# Swapping side chains on a minibinder for a DUF6305 protein

The target is a bacterial DUF6305 domain-containing protein.

Target sequence: MKRRYVLGIICFAMVCSFMYGDLSMAAEVKPEAPVVVTTCGKSPGALMVKLICKRANLECTQNDDLTAGDLKDGAFKSVIITMGTSGKGMGAAGTNIQAEVARIEAIIAEARNQGMTVIGAHIEGKSRRVDDSDQQSIDAVGPVSDILIVKEESNWDGLFTKMAEEKNIPLYSAKETLDLVEVFKTLFGTE

Starting minibinder: SPNIISDEQAVELLKDADDEELDEFLKVMKRDKKQPLSDKFLDMLKERLPSEKYNKIIDKYHQ

Predicted starting complex, target first:
Amino acid sequence: MKRRYVLGIICFAMVCSFMYGDLSMAAEVKPEAPVVVTTCGKSPGALMVKLICKRANLECTQNDDLTAGDLKDGAFKSVIITMGTSGKGMGAAGTNIQAEVARIEAIIAEARNQGMTVIGAHIEGKSRRVDDSDQQSIDAVGPVSDILIVKEESNWDGLFTKMAEEKNIPLYSAKETLDLVEVFKTLFGTE
Amino acid sequence: SPNIISDEQAVELLKDADDEELDEFLKVMKRDKKQPLSDKFLDMLKERLPSEKYNKIIDKYHQ
């Protein structure tokens, strides 16, 4: 009886250690350049990321009209997708949130097929969490990202913290826009 | 305020912007604001950017 009980305890401890080890491995993702950045919603977010990347000495191509087909030449190791929508931006582009989500879903599928890192970024603050289209953009990108990068003001209610915990996604936060320069330098190792 | 970036930080990012990125940024600022760019923001641009880049911004913004 004592030997069988002791053996059962050892096996249970080994299972718990295995499960704990898996959680640790999921917390470490190292993205690589070259980087392409697009928007899910035609906001200026991708332009802001491009300018942040310039200051971080990170090679980054911006394409707000990026398609899965554009990824097929294998030129990029990482894709950054900005979350949040501009109604005026979508109107000017002749698109809508449903078409944006479909485009982004195809990009994510192709990025995964190639083993690219998918980075979800919500870096424009509270103005990109005000309507249903903002939420649809977040829902399409955030939960399926390998890394989440947010401005603190977008996370006032803990939405991205909860998402990151539930999906086991590394979450990086910055207070101000220029603080993202150091976040990108640290993530990509560009000093 | 529904601002996506502060004026001070926008000016800092624009130091490294090329002409195409500057044009895109200005289009976004005009699109999202019903009013012209503030005199304070224009003064910051004039102080922080090379004269040639500032003159391009002003010429493009008035078109």

All structures and binding outcomes here are computed, and none has been tested by experiment.

## Round 1: K34G

Suppose we drop the binder swap K34G from the panel. Would that mean missing a better binder?

Result: Yes, keep it; it is predicted to bind better. It replaces the start as the reference, the best design so far, on which the next swap is made.

The binder's K34 sits in a loop and has no lasting contact with the target, while glycine there just grazes target K88. Binder R31 also loses its packing against K88. The contacts offer little explanation, but removing a positive charge near a target lysine may help.

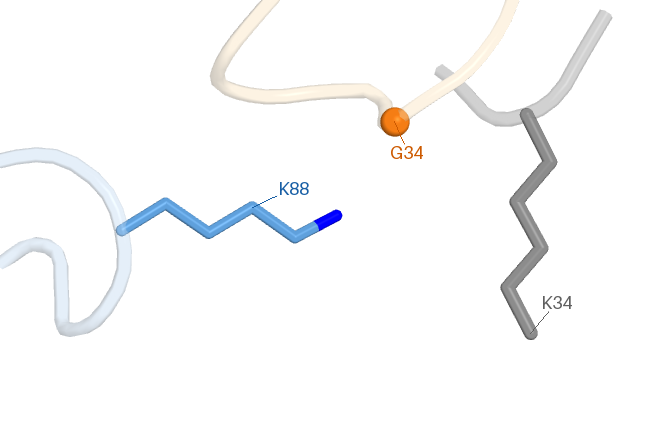
K34G beside target K88, with the old side chain in gray, the new one in orange and target residues in blue. Throughout, dashed lines are the polar contacts of just the one model drawn; the text counts only contacts that most of the models share.

## Round 2: I5L

Is the I5L variant a weaker or stronger partner for the target?

Result: Weaker, by prediction, so the reference keeps I5.

This loop isoleucine rests against target M48 and T177, whereas leucine reaches only M48. Binder I4 also loses its backbone hydrogen bond to target K151, and binder E12 its packing against target R55. Leucine is just as large and oily as isoleucine, so the position of the branch probably matters.

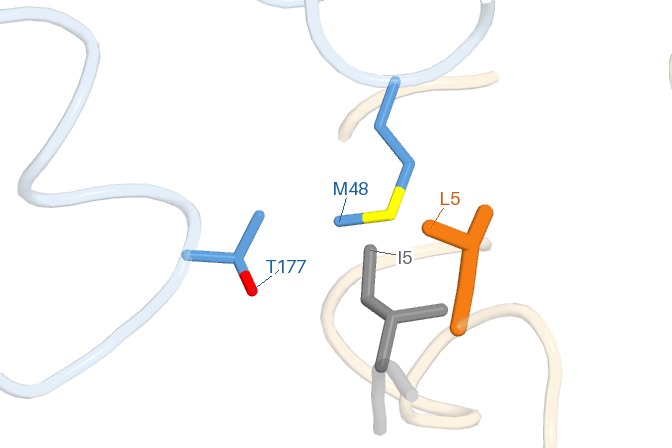
I5L with target M48 and T177.

## Round 3: P2A and A17I

How do P2A and A17I change binding?

Result: They leave predicted binding about as it is, and neither is kept.

Both are loop positions. Binder P2 lies against target S127, while alanine only skims target E153. At position 17, faint contact shifts from target L51 and K54 to R55. Binder N3 and I4 gain backbone hydrogen bonds to target K151 and T177, but binder E12 loses its hold on target R55, so the changes may cancel.

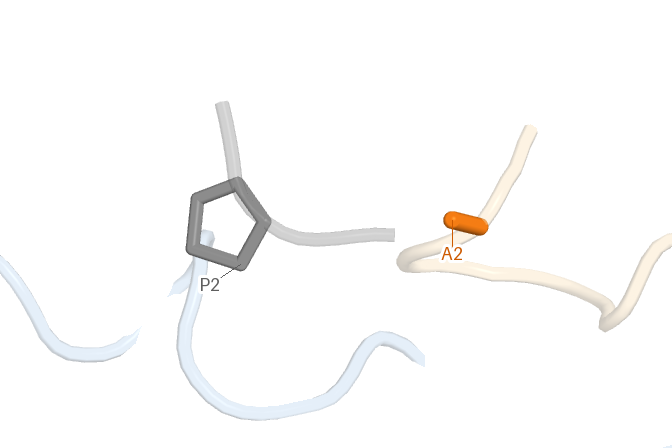
P2A, with the old binder laid onto the new pose and no target residue near enough to draw.

## Round 4: D16T and D32P

Quick check on D16T with D32P: gain, loss, or wash?

Result: A predicted wash; the reference stands.

In binder helix 1, T16 keeps the backbone hydrogen bond to target K54 and trades a salt bridge with target R55 for packing. In helix 2, P32 gives up the aspartate's bonds to target S86 and R128 and merely brushes K88. Neither aspartate seems essential, though one swap could mask the other.

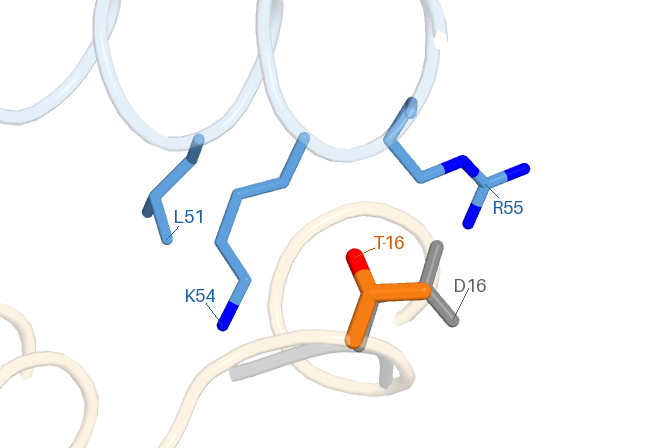
D16T with target L51, K54 and R55.

## Round 5: I4W and L13F

Suppose we leave out the variant with I4W and L13F. Would we miss a better binder?

Result: No, drop it; predicted binding declines sharply.

Binder I4 fits against target P44, M48 and E124, and binder L13, in helix 1, against target L51, I52 and L178. Tryptophan exchanges P44 for T177, and phenylalanine exchanges I52 for R55. The binder shifts, and its I5 leaves target M48. The rings may be too bulky here, but the blame cannot be divided between them.

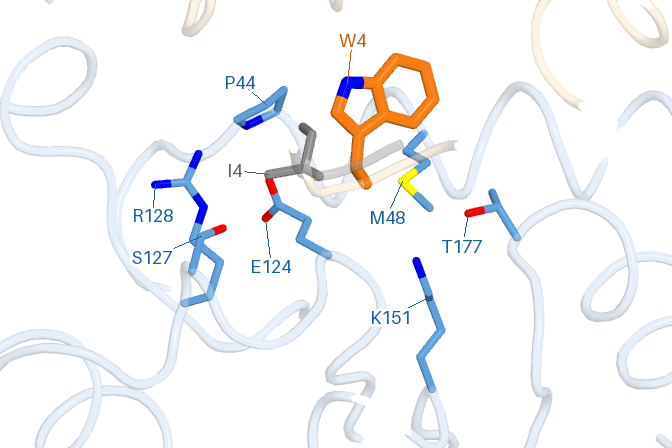
I4W among target P44, M48, E124, S127, R128, K151 and T177.

## Round 6: D16P and E21K

Do D16P and E21K make a weaker or stronger partner?

Result: Far weaker, the prediction suggests, and both are discarded.

In the reference, binder D16 pairs with target R55, and binder E21, in helix 2, with target K50 and K54. The variant cannot be placed reliably, so its contacts are unknown. Proline could distort helix 1, lysine could be repelled by this positive patch, or both.

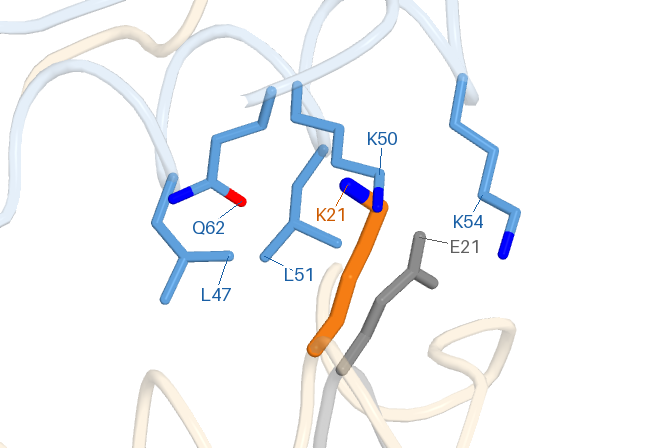
E21K, with the variant laid onto the earlier design's pose, near target L47, K50, L51, K54 and Q62.

## Round 7: D16V and R48A

Briefly, what do D16V and R48A do to binding?

Result: They boost predicted binding, and both enter the reference.

Binder V16 gives up the salt bridge to target R55 but lies against target K54 and R55, keeping the backbone hydrogen bond to K54. Lysine and arginine have hydrocarbon stems, which may suit valine. Binder position 48, in helix 3, has no stable target contact before or after. Elsewhere, binder P2 now meets target R128, and binder R31 regains target K88. Neither swap is tested alone, so neither can claim the gain.

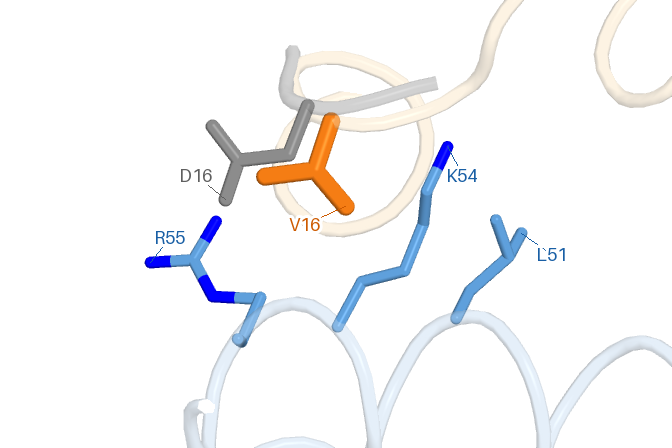
D16V with target L51, K54 and R55.

## Round 8: V28K and Y54K

Quick check on V28K with Y54K: gain, loss, or wash?

Result: A predicted gain, and this variant becomes the reference.

In binder helix 2, K28 keeps valine's contact with target P44 and adds a salt bridge to target D64. Binder V16 also picks up target L51, and binder R31 target A92. The binder's own position 54, in helix 4, has no persistent target contact either way. The new charge pair is a plausible cause, although the swaps come together.

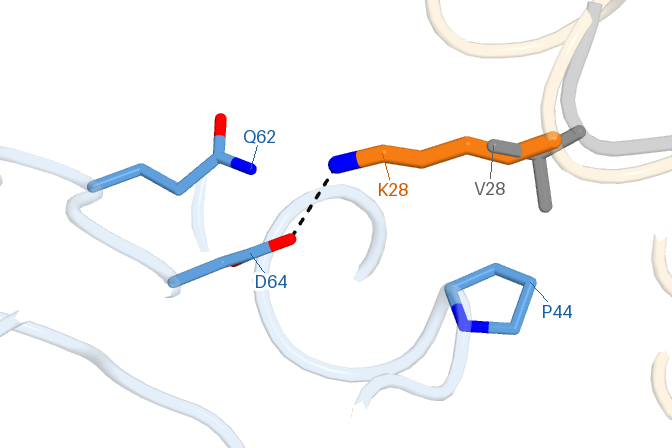
V28K with target P44, Q62 and D64.

## Round 9: D32Q and G34D

If we drop the variant with D32Q and G34D, do we miss a better binder?

Result: No, it is predicted to bind about the same, and is set aside.

Binder Q32 keeps the contacts with target P44 and S86, but the salt bridge to target R128 becomes a hydrogen bond. Binder D34 forms a salt bridge with target K88, which glycine only grazes. One charge pair may make up for the other.

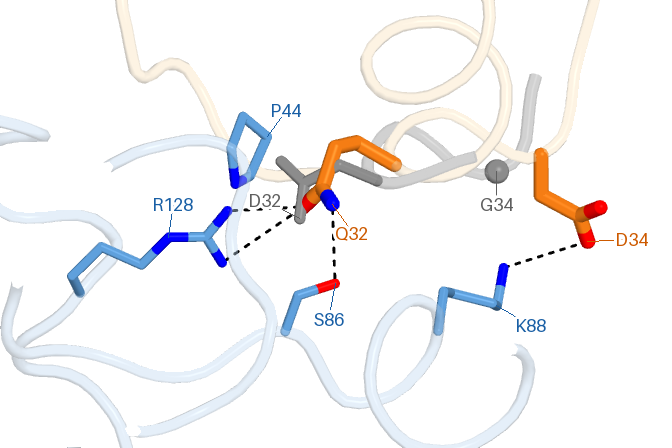
D32Q and G34D with target P44, S86, K88 and R128.

## Round 10: E21D and E24K

Is the variant with E21D and E24K a weaker or stronger partner?

Result: Apparently neither, as modelled. The reference is unchanged.

The shorter binder D21 still reaches target L47 and K50 but loses L51 and K54. Farther along helix 2, E24 lies against target L47 and hydrogen-bonds to Q62, whereas K24 scarcely reaches either. Removing a negative charge near target D64 may compensate, as may new packing of binder F25 against target M48.

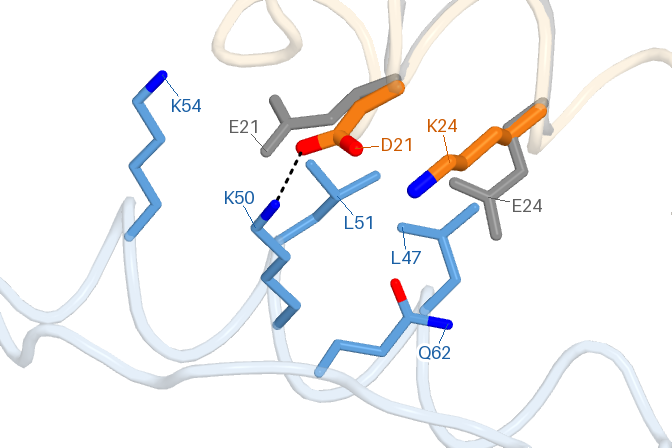
E21D and E24K with target L47, K50, L51, K54 and Q62.

## Round 11: P2K and E24R

How do P2K and E24R affect binding?

Result: Predicted binding stays about level, and neither is carried forward.

Binder position 2 only skims target S127 as either residue. Binder R24 keeps the contacts with target L47 and Q62 and removes the like-charge pairing with D64, while binder F25 and K28 gain packing. This looks favorable, and the contacts do not explain why no gain follows.

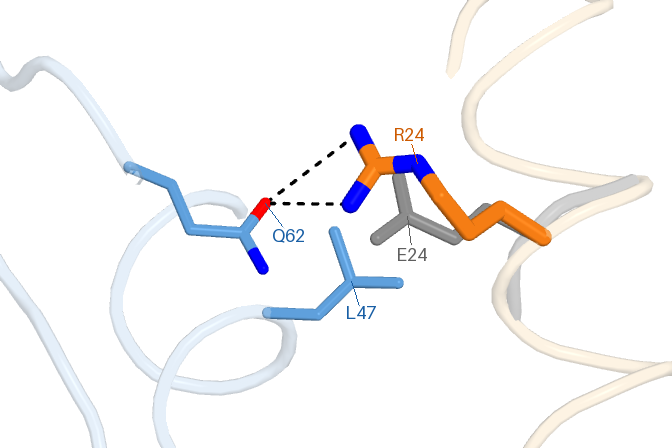
E24R with target L47 and Q62.

## Round 12: D18W

Quick check on D18W: gain, loss, or wash?

Result: A large predicted loss, so D18 stays.

Binder D18, in the loop between helices 1 and 2, has only a glancing contact with target K54. Tryptophan lies against target R55, and the binder takes a different pose. A small acidic residue may shape this loop or complement the positive patch nearby, even with little direct contact.

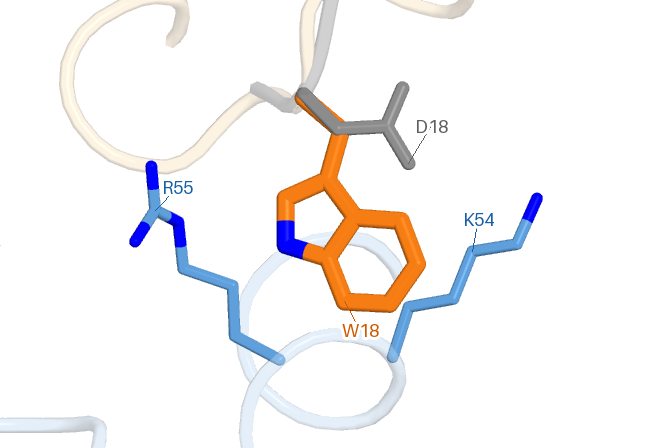
D18W near target K54 and R55, with the old binder laid onto the new pose.

## Round 13: F25M

Suppose F25M comes off the panel. Are we missing a better binder?

Result: No, its predicted binding is about the same, and F25 remains.

In binder helix 2, phenylalanine rests on target L47, and methionine extends to M48 as well. Target M48 gains binder L13 but loses binder I4, which suggests that hydrophobic contact is mostly redistributed.

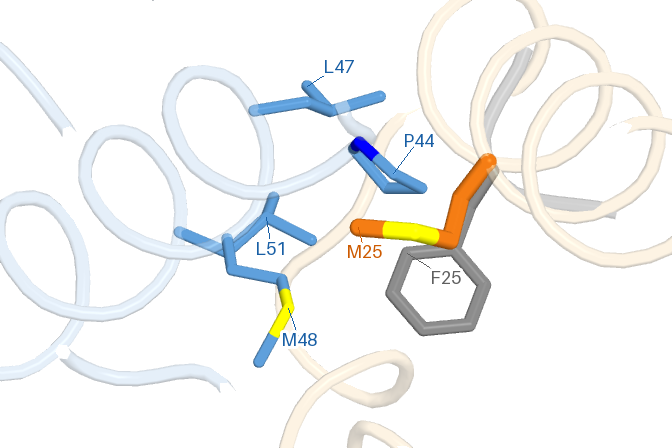
F25M with target P44, L47, M48 and L51.

## Round 14: Q9W and E24W

Do Q9W and E24W give the target a weaker or stronger partner?

Result: Much weaker, by prediction. Neither is kept.

Binder Q9, in helix 1, hydrogen-bonds to the backbone of target T177 and L178. Tryptophan loses those bonds and leans on target E176 and T177. Binder W24 loses the bond to target Q62 and hardly meets L47. Binder I4 also lets go of target E124 and K151, and binder L13 of target L178, so added bulk may dislodge other anchors.

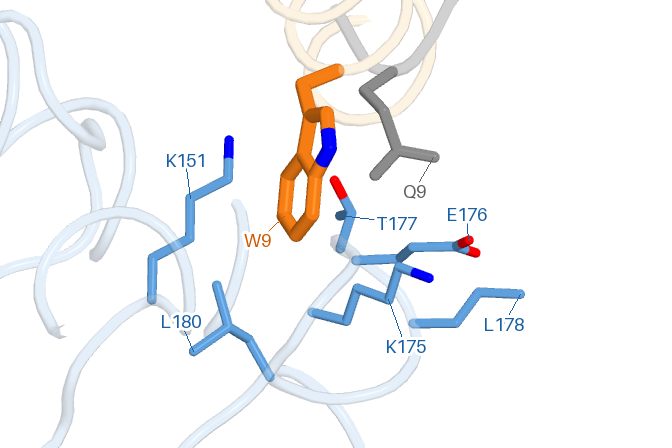
Q9W with target K151, K175, E176, T177, L178 and L180.

## Round 15: E21Q

Briefly, how does E21Q change binding?

Result: It leaves predicted binding much as it is, and E21 stays.

Binder Q21 still lies against target L47 and L51, but a hydrogen bond to target K54 replaces the salt bridges to K50 and K54. A negative charge here seems dispensable.

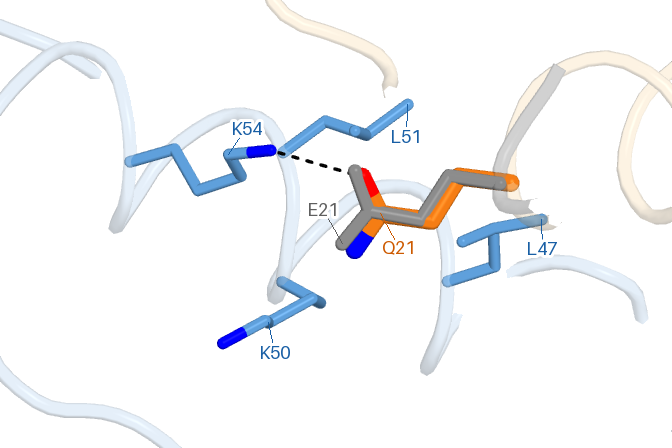
E21Q with target L47, K50, L51 and K54.

## Round 16: P2Y and D18Y

Quick check on P2Y with D18Y: gain, loss, or wash?

Result: A heavy predicted loss; the reference holds.

Binder position 2 moves its faint contact from target S127 to L47. Binder Y18 presses against target K54 and R55, where aspartate only brushes K54, and binder D32 loses target P44. Round 12 makes the ring at position 18 the likelier culprit, though P2Y may contribute.

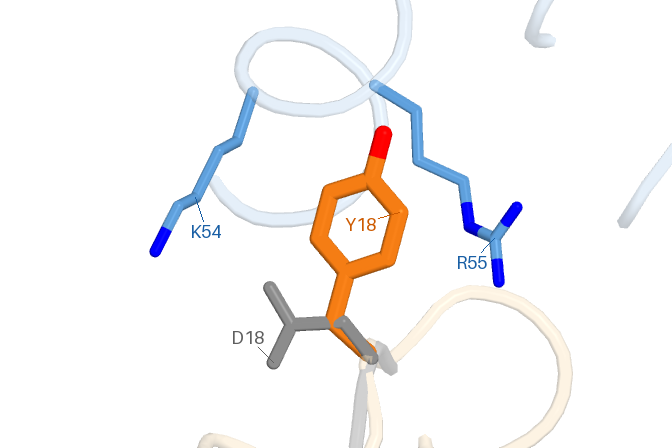
D18Y near target K54 and R55, with the old binder laid onto the new pose.

## Round 17: F25W

Would dropping F25W mean missing a better binder?

Result: No, it is expected to bind about the same, so F25 stays.

Binder W25 spreads beyond target L47 onto M48 and L51, and binder L13 gains target R55. As with methionine, wider coverage brings no clear benefit, so covering L47 may be enough.

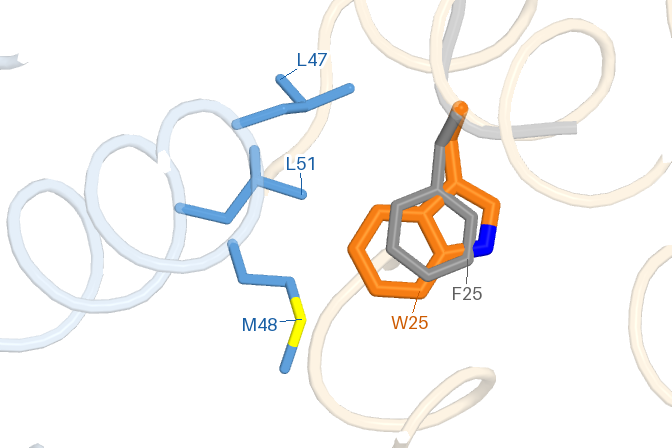
F25W with target L47, M48 and L51.

## Round 18: Q9G

Is the Q9G variant a weaker or stronger partner?

Result: Apparently neither, by prediction, and Q9 is retained.

Glycine loses the hydrogen bonds to the backbone of target T177 and L178, leaving only a light touch on L178. Those bonds therefore seem optional, and their loss alone is unlikely to explain round 14.

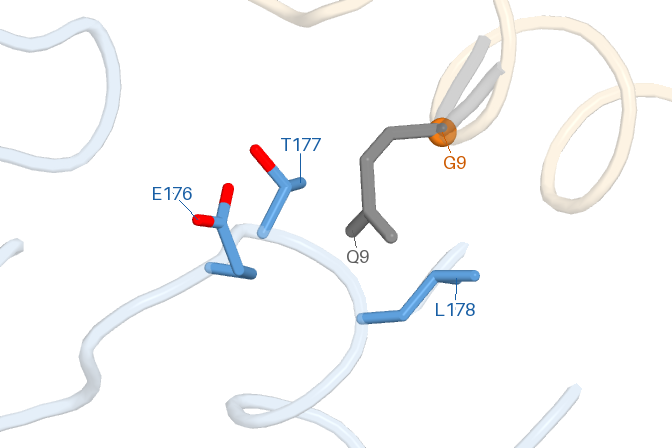
Q9G with target E176, T177 and L178.

## What this target wants from a binder

The best design overall is the reference from round 8, carrying D16V, V28K, K34G, R48A and Y54K. It is predicted to bind far better than the start, and its interface is modelled with confidence.

Final sequence: SPNIISDEQAVELLKVADDEELDEFLKKMKRDKGQPLSDKFLDMLKEALPSEKKNKIIDKYHQ

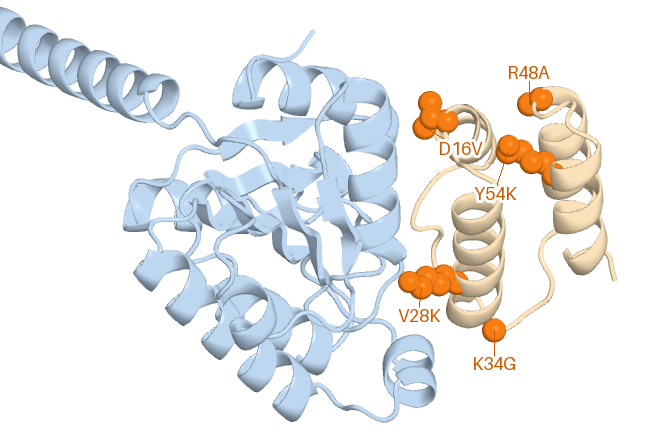
The final complex, with the target in pale blue, the binder in pale orange and side chains that differ from the start as orange spheres.

The predictions favor aliphatic side chains against the target's hydrophobic surface: binder I4 and I5 around target M48, and binder L13 against target L51, I52 and L178. Shape appears to count, since even leucine at position 5 fares worse. Binder position 25, over target L47, accepts phenylalanine, methionine or tryptophan.

Around that core, they favor binder V16 against target K54 and R55, and binder K28 paired with target D64, although each arrives with a second swap. At binder position 34, near target K88, glycine is preferred to lysine. Positions 21, 24 and 32 tolerate several polar side chains, and position 9 tolerates glycine.

They argue against aromatic rings at binder position 18. With less certainty about which swap is responsible, they also disfavor rings at 4 and 13, tryptophans at 9 and 24, and proline at 16 combined with a lysine at 21 facing the target's positive patch.